Mutations in a two-helix minibinder against a Clostridium WYL domain-containing protein

The surface that the binder covered on its target, a WYL domain-containing protein from Clostridium, combined aromatic and aliphatic side chains on a group of strands with neighbouring loops and helices, where acidic residues lay among hydrophobic ones. The 64-residue binder met this surface with two helices.

Target sequence: MKPLGLLFNEYYFYLVGEIKGKSNEIVFRIDRFIEYFVTNERFSVMYKDRFKEGEFLNKIQYMYTGELVKIQFKFRGRSLEAVLDRLPTANVITYDNEVPIIEAEVYWEGVKRWILSQQQYIEVIKPEEFRSEIKKL

Starting binder sequence: SKEEIKKRLIKEMKKELKKLRKYQKELKRLYKEGASYEEKRKVRRKGAQVAIKLIKLLQEYFSQ

Binder helix 1 ran along the target's helical residues from Asp31 to Glu41 and reached an aromatic patch of Phe8, Tyr11, Tyr12 and Phe13. Helix 2 extended from the target's Glu81 to Asn91 segment, across the strands, to its Phe37 and Ile60. All structures and outcomes described here were computational predictions, and none came from an assay. At each step a script mutated the best design so far, called the working design, and the variant was compared with it.

Step 1, I55V in helix 2, brought no appreciable change in predicted binding. Valine is one carbon shorter than isoleucine but still reached Leu15 on a target strand, so either branched side chain appeared adequate. The starting sequence remained the working design.

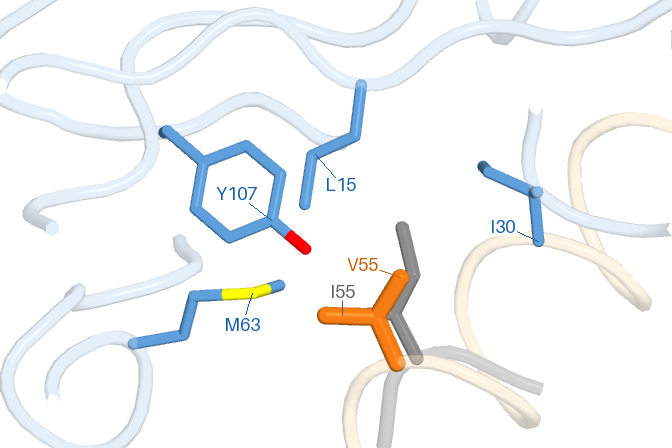
I55V near target Leu15, Ile30, Met63 and Tyr107, with the old side chain in gray, the new one in orange and target residues in blue. These views use one predicted model apiece and draw its polar contacts as dashes; only those that persist from model to model count as bonds in the text.

In step 2, the modelled interaction of the G47Y variant lost strength against the working design. Gly47 in helix 2 had only grazed target Phe13, whereas tyrosine lay against Phe8, Tyr11 and Phe13 and hydrogen-bonded to the Tyr11 backbone. Binder Leu20 and Gln24 lost contact with Phe13, however, suggesting that the ring crowded its neighbours off the patch. Glycine was retained.

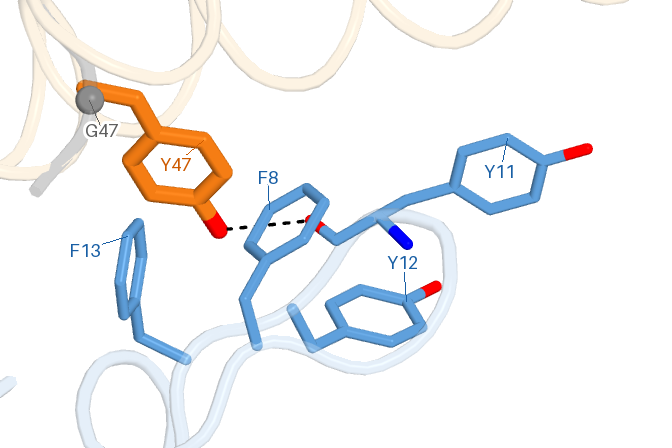
G47Y beside target Phe8, Tyr11, Tyr12 and Phe13.

Introducing L27D/Y37M in step 3 gave no real shift in predicted binding. In helix 1, Asp27 touched target Tyr11 where leucine had met Phe8 and Phe13. In helix 2, Met37 gave up the tyrosine's hydrogen bonds to target Asp85 and the Glu81 backbone. A new salt bridge from binder Arg41 to Asp85 may have compensated. The pair was not adopted.

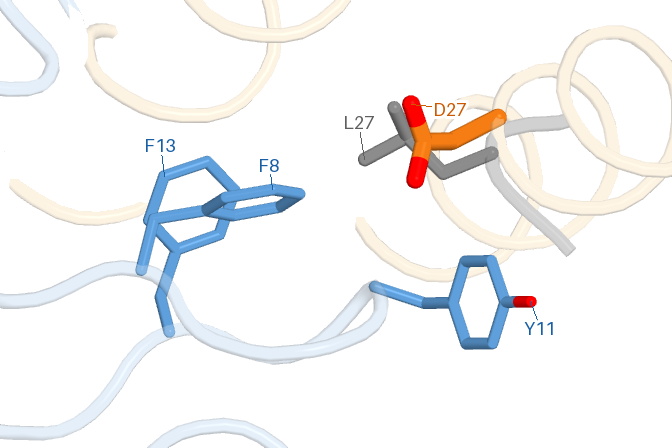
L27D with target Phe8, Tyr11 and Phe13.

Step 4, A48Q/K56Y in helix 2, was a predicted regression from the working design. Gln48 kept the alanine's contacts with target Phe13 and Pro88 but lost Thr89. Tyr56 still lay against target Leu68 but, being uncharged, could not replace the lysine's salt bridge to Glu105. Either change could have been responsible, and both were dropped.

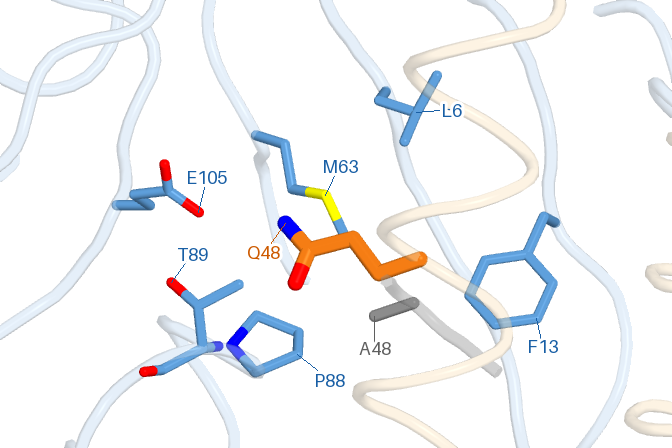
A48Q among target residues including Phe13, Pro88 and Thr89.

In step 5, the computed interaction of the L58I variant kept roughly the strength of the working design. This helix 2 position stayed against target Phe33 and Phe37 and exchanged Ile60 for Ile34. The hydrophobic surface there seemed to accept either isomer, and leucine stayed.

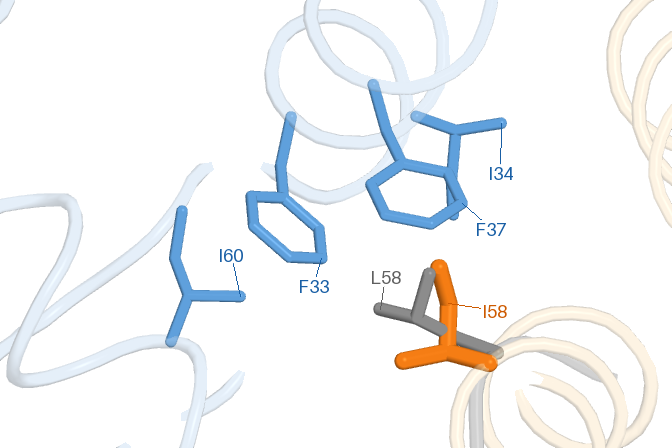
L58I next to target Phe33, Ile34, Phe37 and Ile60.

Introducing R41H/I55V in step 6 produced an improvement in predicted binding. Arg41 in helix 2 had rested on target Leu84; histidine kept that contact, added Pro88 and hydrogen-bonded to the backbone of Ala90. Binder Val55 still met target Leu15. Because I55V alone had been neutral, the gain probably came from the compact histidine ring fitting against the target loop. The double mutant became the working design.

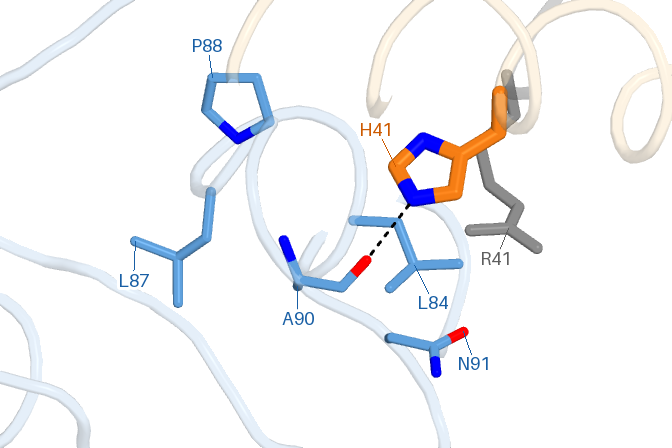
R41H alongside target Leu84, Leu87, Pro88, Ala90 and Asn91.

Step 7, R45T in helix 2, set modelled binding back. The long arginine had lain along target Thr89, Ala90 and Asn91, while threonine only brushed Pro88 and Asn91. Binder His41 and Arg44 also lost contact with Pro88, so the shorter side chain apparently loosened the fit along this loop. Arg45 was kept.

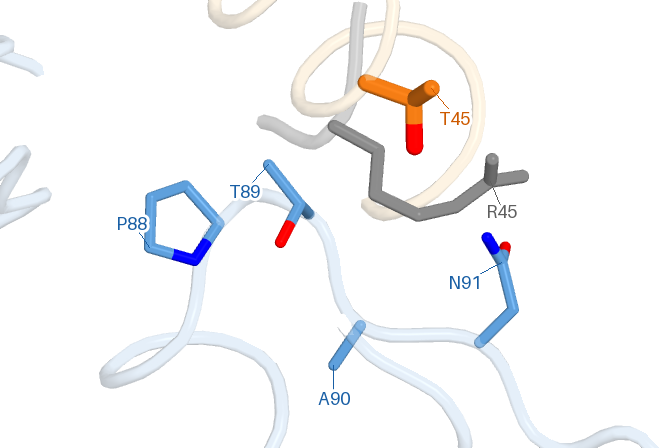
R45T facing target Pro88, Thr89, Ala90 and Asn91.

In step 8, the L17K/Q24M variant made a far weaker predicted interaction than the working design. Both helix 1 mutations affected target Asp31: Lys17 no longer touched it, although it stayed on Ile34 and Glu35, and Met24 touched it without the glutamine's hydrogen bond. Poorer engagement of Asp31 was a plausible cause, but the two effects could not be separated. Neither mutation was carried forward.

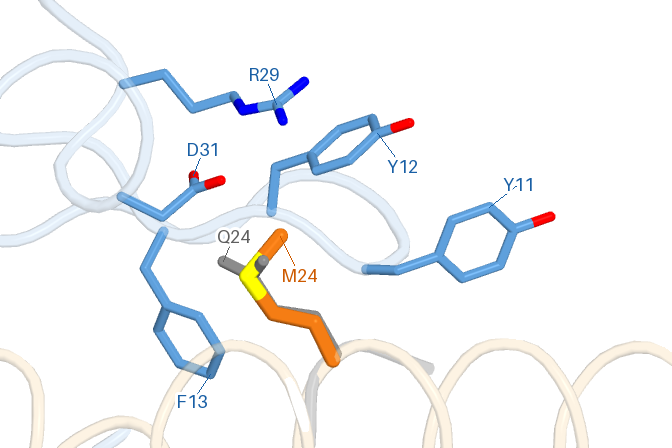
Q24M with target Tyr11, Tyr12, Phe13, Arg29 and Asp31.

Introducing I52V in step 9 led to a decline in computed binding. Ile52 in helix 2 had spanned Leu6 and Leu68 on the target's strands, and valine reached only Leu68. The same shortening had been tolerated at binder position 55, but this site seemed to need the extra reach. The mutation was discarded.

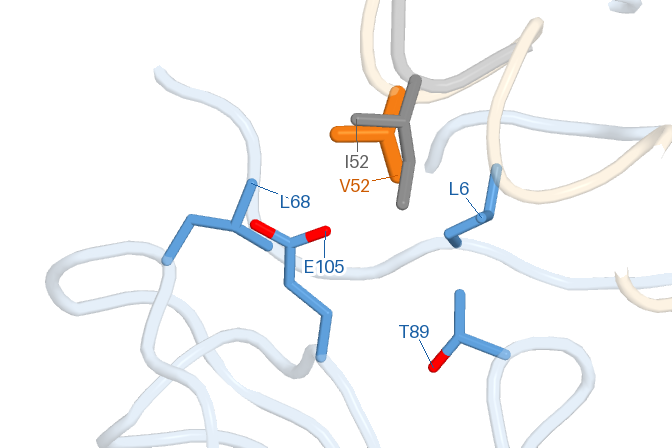
I52V near target Leu6, Leu68, Thr89 and Glu105.

Step 10, V55I, left predicted binding about level with the working design. The restored isoleucine in helix 2 met target Leu15 just as valine had. This variant differed from the start only by R41H, which supported crediting histidine with the gain in step 6. The working design kept Val55.

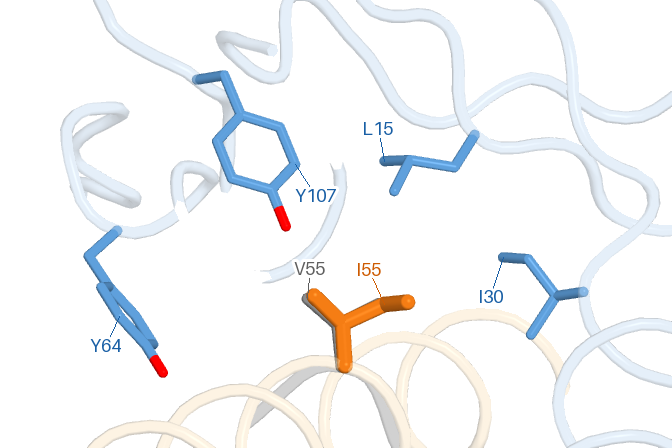
V55I beside target Leu15, Ile30, Tyr64 and Tyr107.

In step 11, the modelled interaction of the M13F variant lost a great deal of strength. The new ring in helix 1 kept the methionine's contacts with target Phe37 and Val38 and added Ile34. Binder Ile10, however, came away from Val38, and binder Arg44 lost a hydrogen bond to the target's Leu84 backbone. A rigid ring may have seated the helices less well than flexible methionine, which was retained.

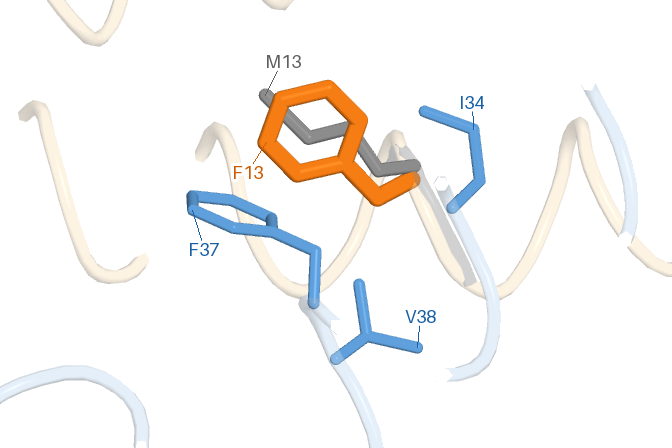
M13F against target Ile34, Phe37 and Val38.

Introducing M13Y/R44I in step 12 caused a large decline in predicted binding. Tyr13 in helix 1 met target Phe37 and Val38, but binder Ile10 lost both, echoing the previous step. In helix 2, Ile44 stayed on target Phe8, Phe13 and Pro88 while forfeiting the arginine's salt bridge to Asp85 and hydrogen bond to the Leu84 backbone. Both mutations may have contributed, and neither was kept.

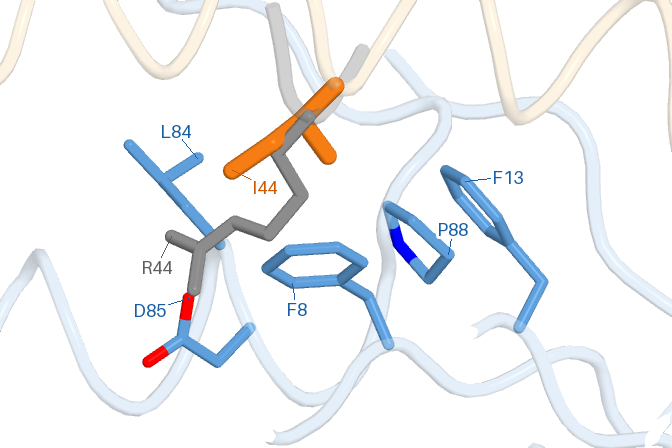
R44I among target Phe8, Phe13, Leu84, Asp85 and Pro88.

Step 13, R21L in helix 1, was a regression in computed binding. Arg21 had formed salt bridges with target Asp31 and Glu35, whereas leucine merely rested against Asp31. The mutation also removed a positive charge from the vicinity of target Arg29, but the salt bridges appeared to outweigh any such repulsion. Arginine stayed.

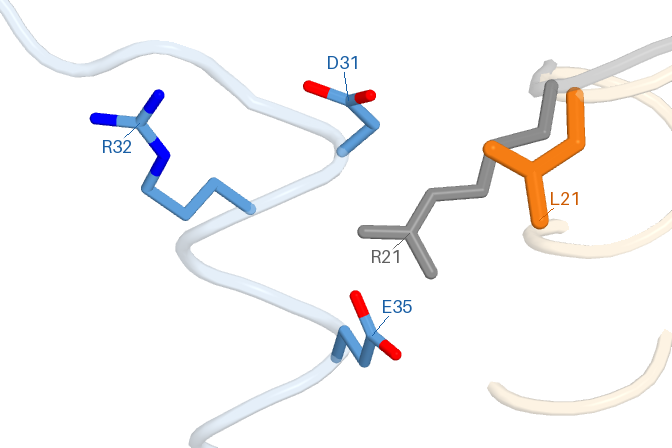
R21L opposite target Asp31, Arg32 and Glu35.

In step 14, the predicted interaction of the L27F variant gained strength over the working design. Leu27 in helix 1 had contacted target Phe8 and Phe13, and phenylalanine instead spanned Phe8 and Tyr11. Nearby, binder Gln24 gained contact with target Tyr11, and binder Leu20 with target Ile30. The broad ring probably suited this edge of the aromatic patch, and L27F joined the working design.

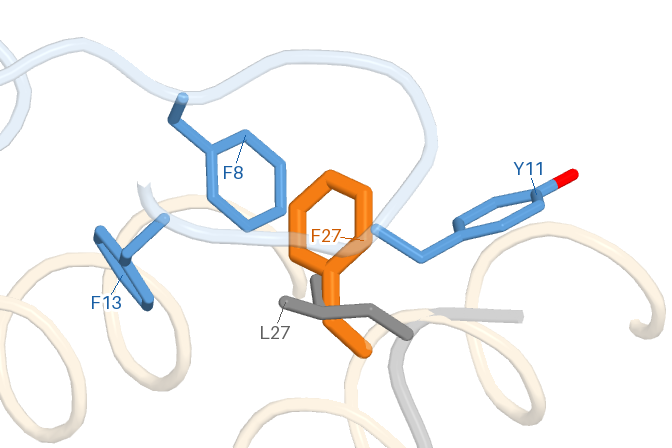
L27F with target Phe8, Tyr11 and Phe13.

Introducing Y31K/G47A in step 15 resulted in a steep fall in modelled binding. Lys31 in helix 1 still touched target Tyr11, though without an aromatic ring, and Ala47 in helix 2 pressed on target Phe13, which glycine had only skimmed. Binder Leu20 lost target Ile30, and binder Arg21 lay less closely against Asp31. Either the missing ring or crowding at position 47, as suspected in step 2, could have contributed. The pair was rejected.

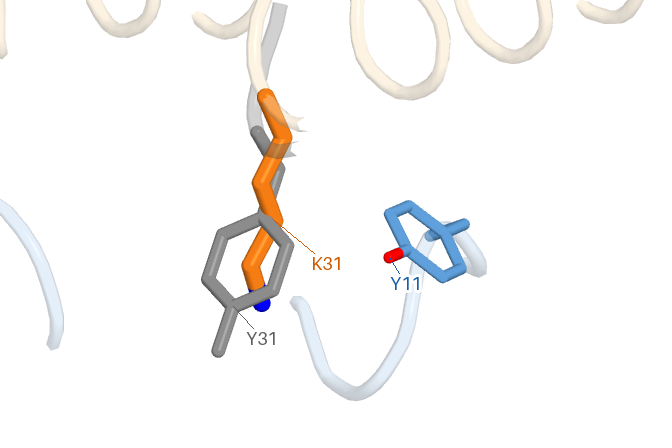
Y31K next to target Tyr11.

Step 16, L17Y/Q49R, fell short of the working design in predicted binding. Tyr17 in helix 1 covered target Asp31, Ile34 and Glu35 as leucine had, but binder Arg21 lost its salt bridge to Glu35. In helix 2, Gln49 had hydrogen-bonded to target Glu105, and arginine found no lasting partner despite its complementary charge. Either lost polar contact might have explained the result, and both mutations were set aside.

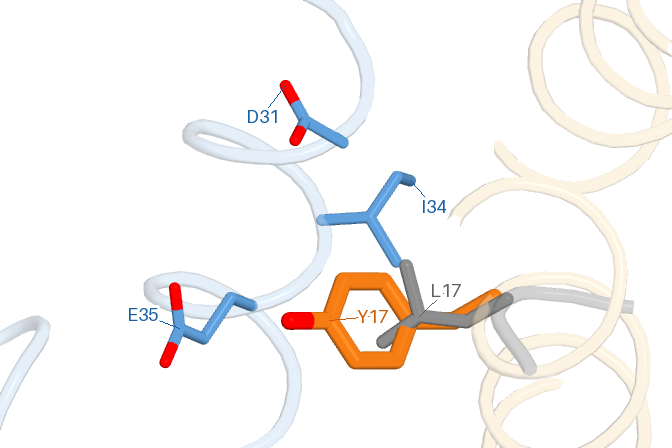
L17Y alongside target Asp31, Ile34 and Glu35.

In step 17, the I52L variant made a stronger computed interaction than the working design. Leucine at this helix 2 position held on to target Leu6 and Leu68 and also reached Glu105 and Tyr107. Since the two side chains are isomers, the advantage probably lay in shape, with leucine branching farther from the backbone and covering more of the strands. I52L was carried forward.

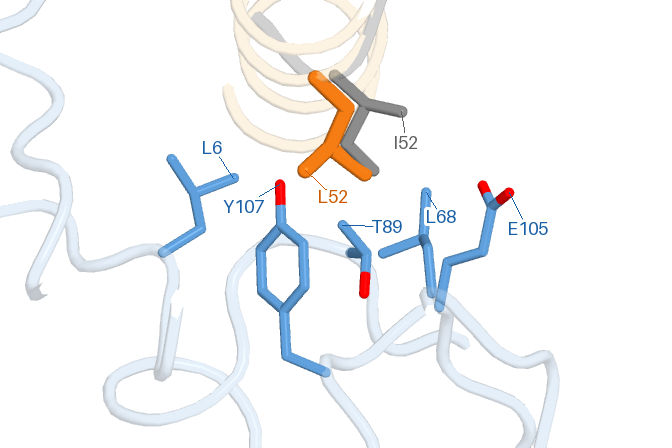
I52L among target Leu6, Leu68, Thr89, Glu105 and Tyr107.

Introducing A51L/L52A in step 18 gave a large drop in predicted binding. In helix 2, Leu51 added target Ile30 to the alanine's contacts with Leu6 and Phe13, while Ala52 scarcely reached Leu6, Leu68 or Glu105 and lost Tyr107. Binder Leu17 also came away from target Asp31 and Ile34. The result was consistent with the cost of shortening position 52 in step 9, although bulk at position 51 may have added to it. Neither mutation was adopted.

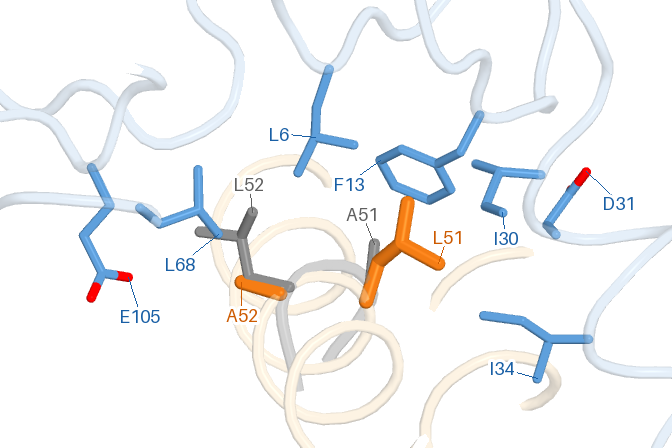
A51L/L52A with target Leu6, Phe13, Ile30, Asp31, Ile34, Leu68 and Glu105.

The best design overall carried L27F/R41H/I52L/I55V. It was predicted to bind far better than the starting design, and its interface was modelled with confidence.

Final binder sequence: SKEEIKKRLIKEMKKELKKLRKYQKEFKRLYKEGASYEEKHKVRRKGAQVALKLVKLLQEYFSQ

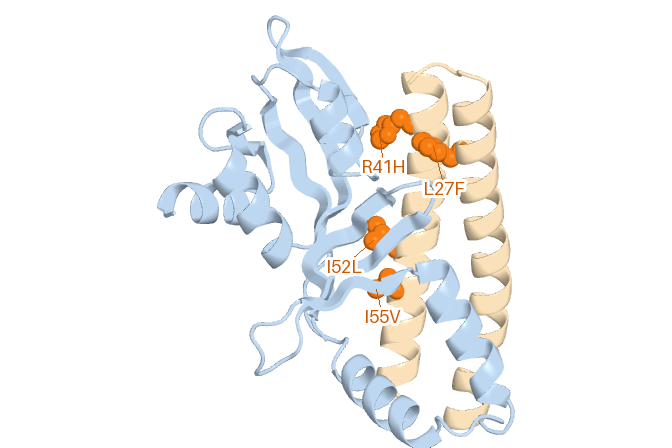
The whole final complex, with the target in pale blue, the binder in pale orange and the side chains that differ from the start as orange spheres.

On this target, the predictions favored hydrophobic side chains matched in shape to each site. These were phenylalanine at binder position 27, against target Phe8 and Tyr11, and leucine at 52, across target Leu6, Leu68 and Tyr107. Methionine was preferred at binder position 13, beside target Phe37 and Val38. Binder position 55 accepted valine or isoleucine, and 58 leucine or isoleucine. Among polar residues, the predictions favored binder His41 and Arg45 along the target's Pro88 to Asn91 stretch, and binder Arg21 paired with target Asp31 and Glu35. Binder Leu17, Gln24, Tyr31, Arg44, Gln49 and Lys56 also seemed worth preserving, although each was changed only alongside another mutation.

The predictions disfavored aromatic rings at binder position 13, added bulk at 47, shorter side chains at 45 and 52, and the uncompensated loss of salt bridges or hydrogen bonds to the target's acidic residues. They favored a larger side chain where it extended the existing fit, as at position 27, and disfavored it where it appeared to push important neighbours off the target.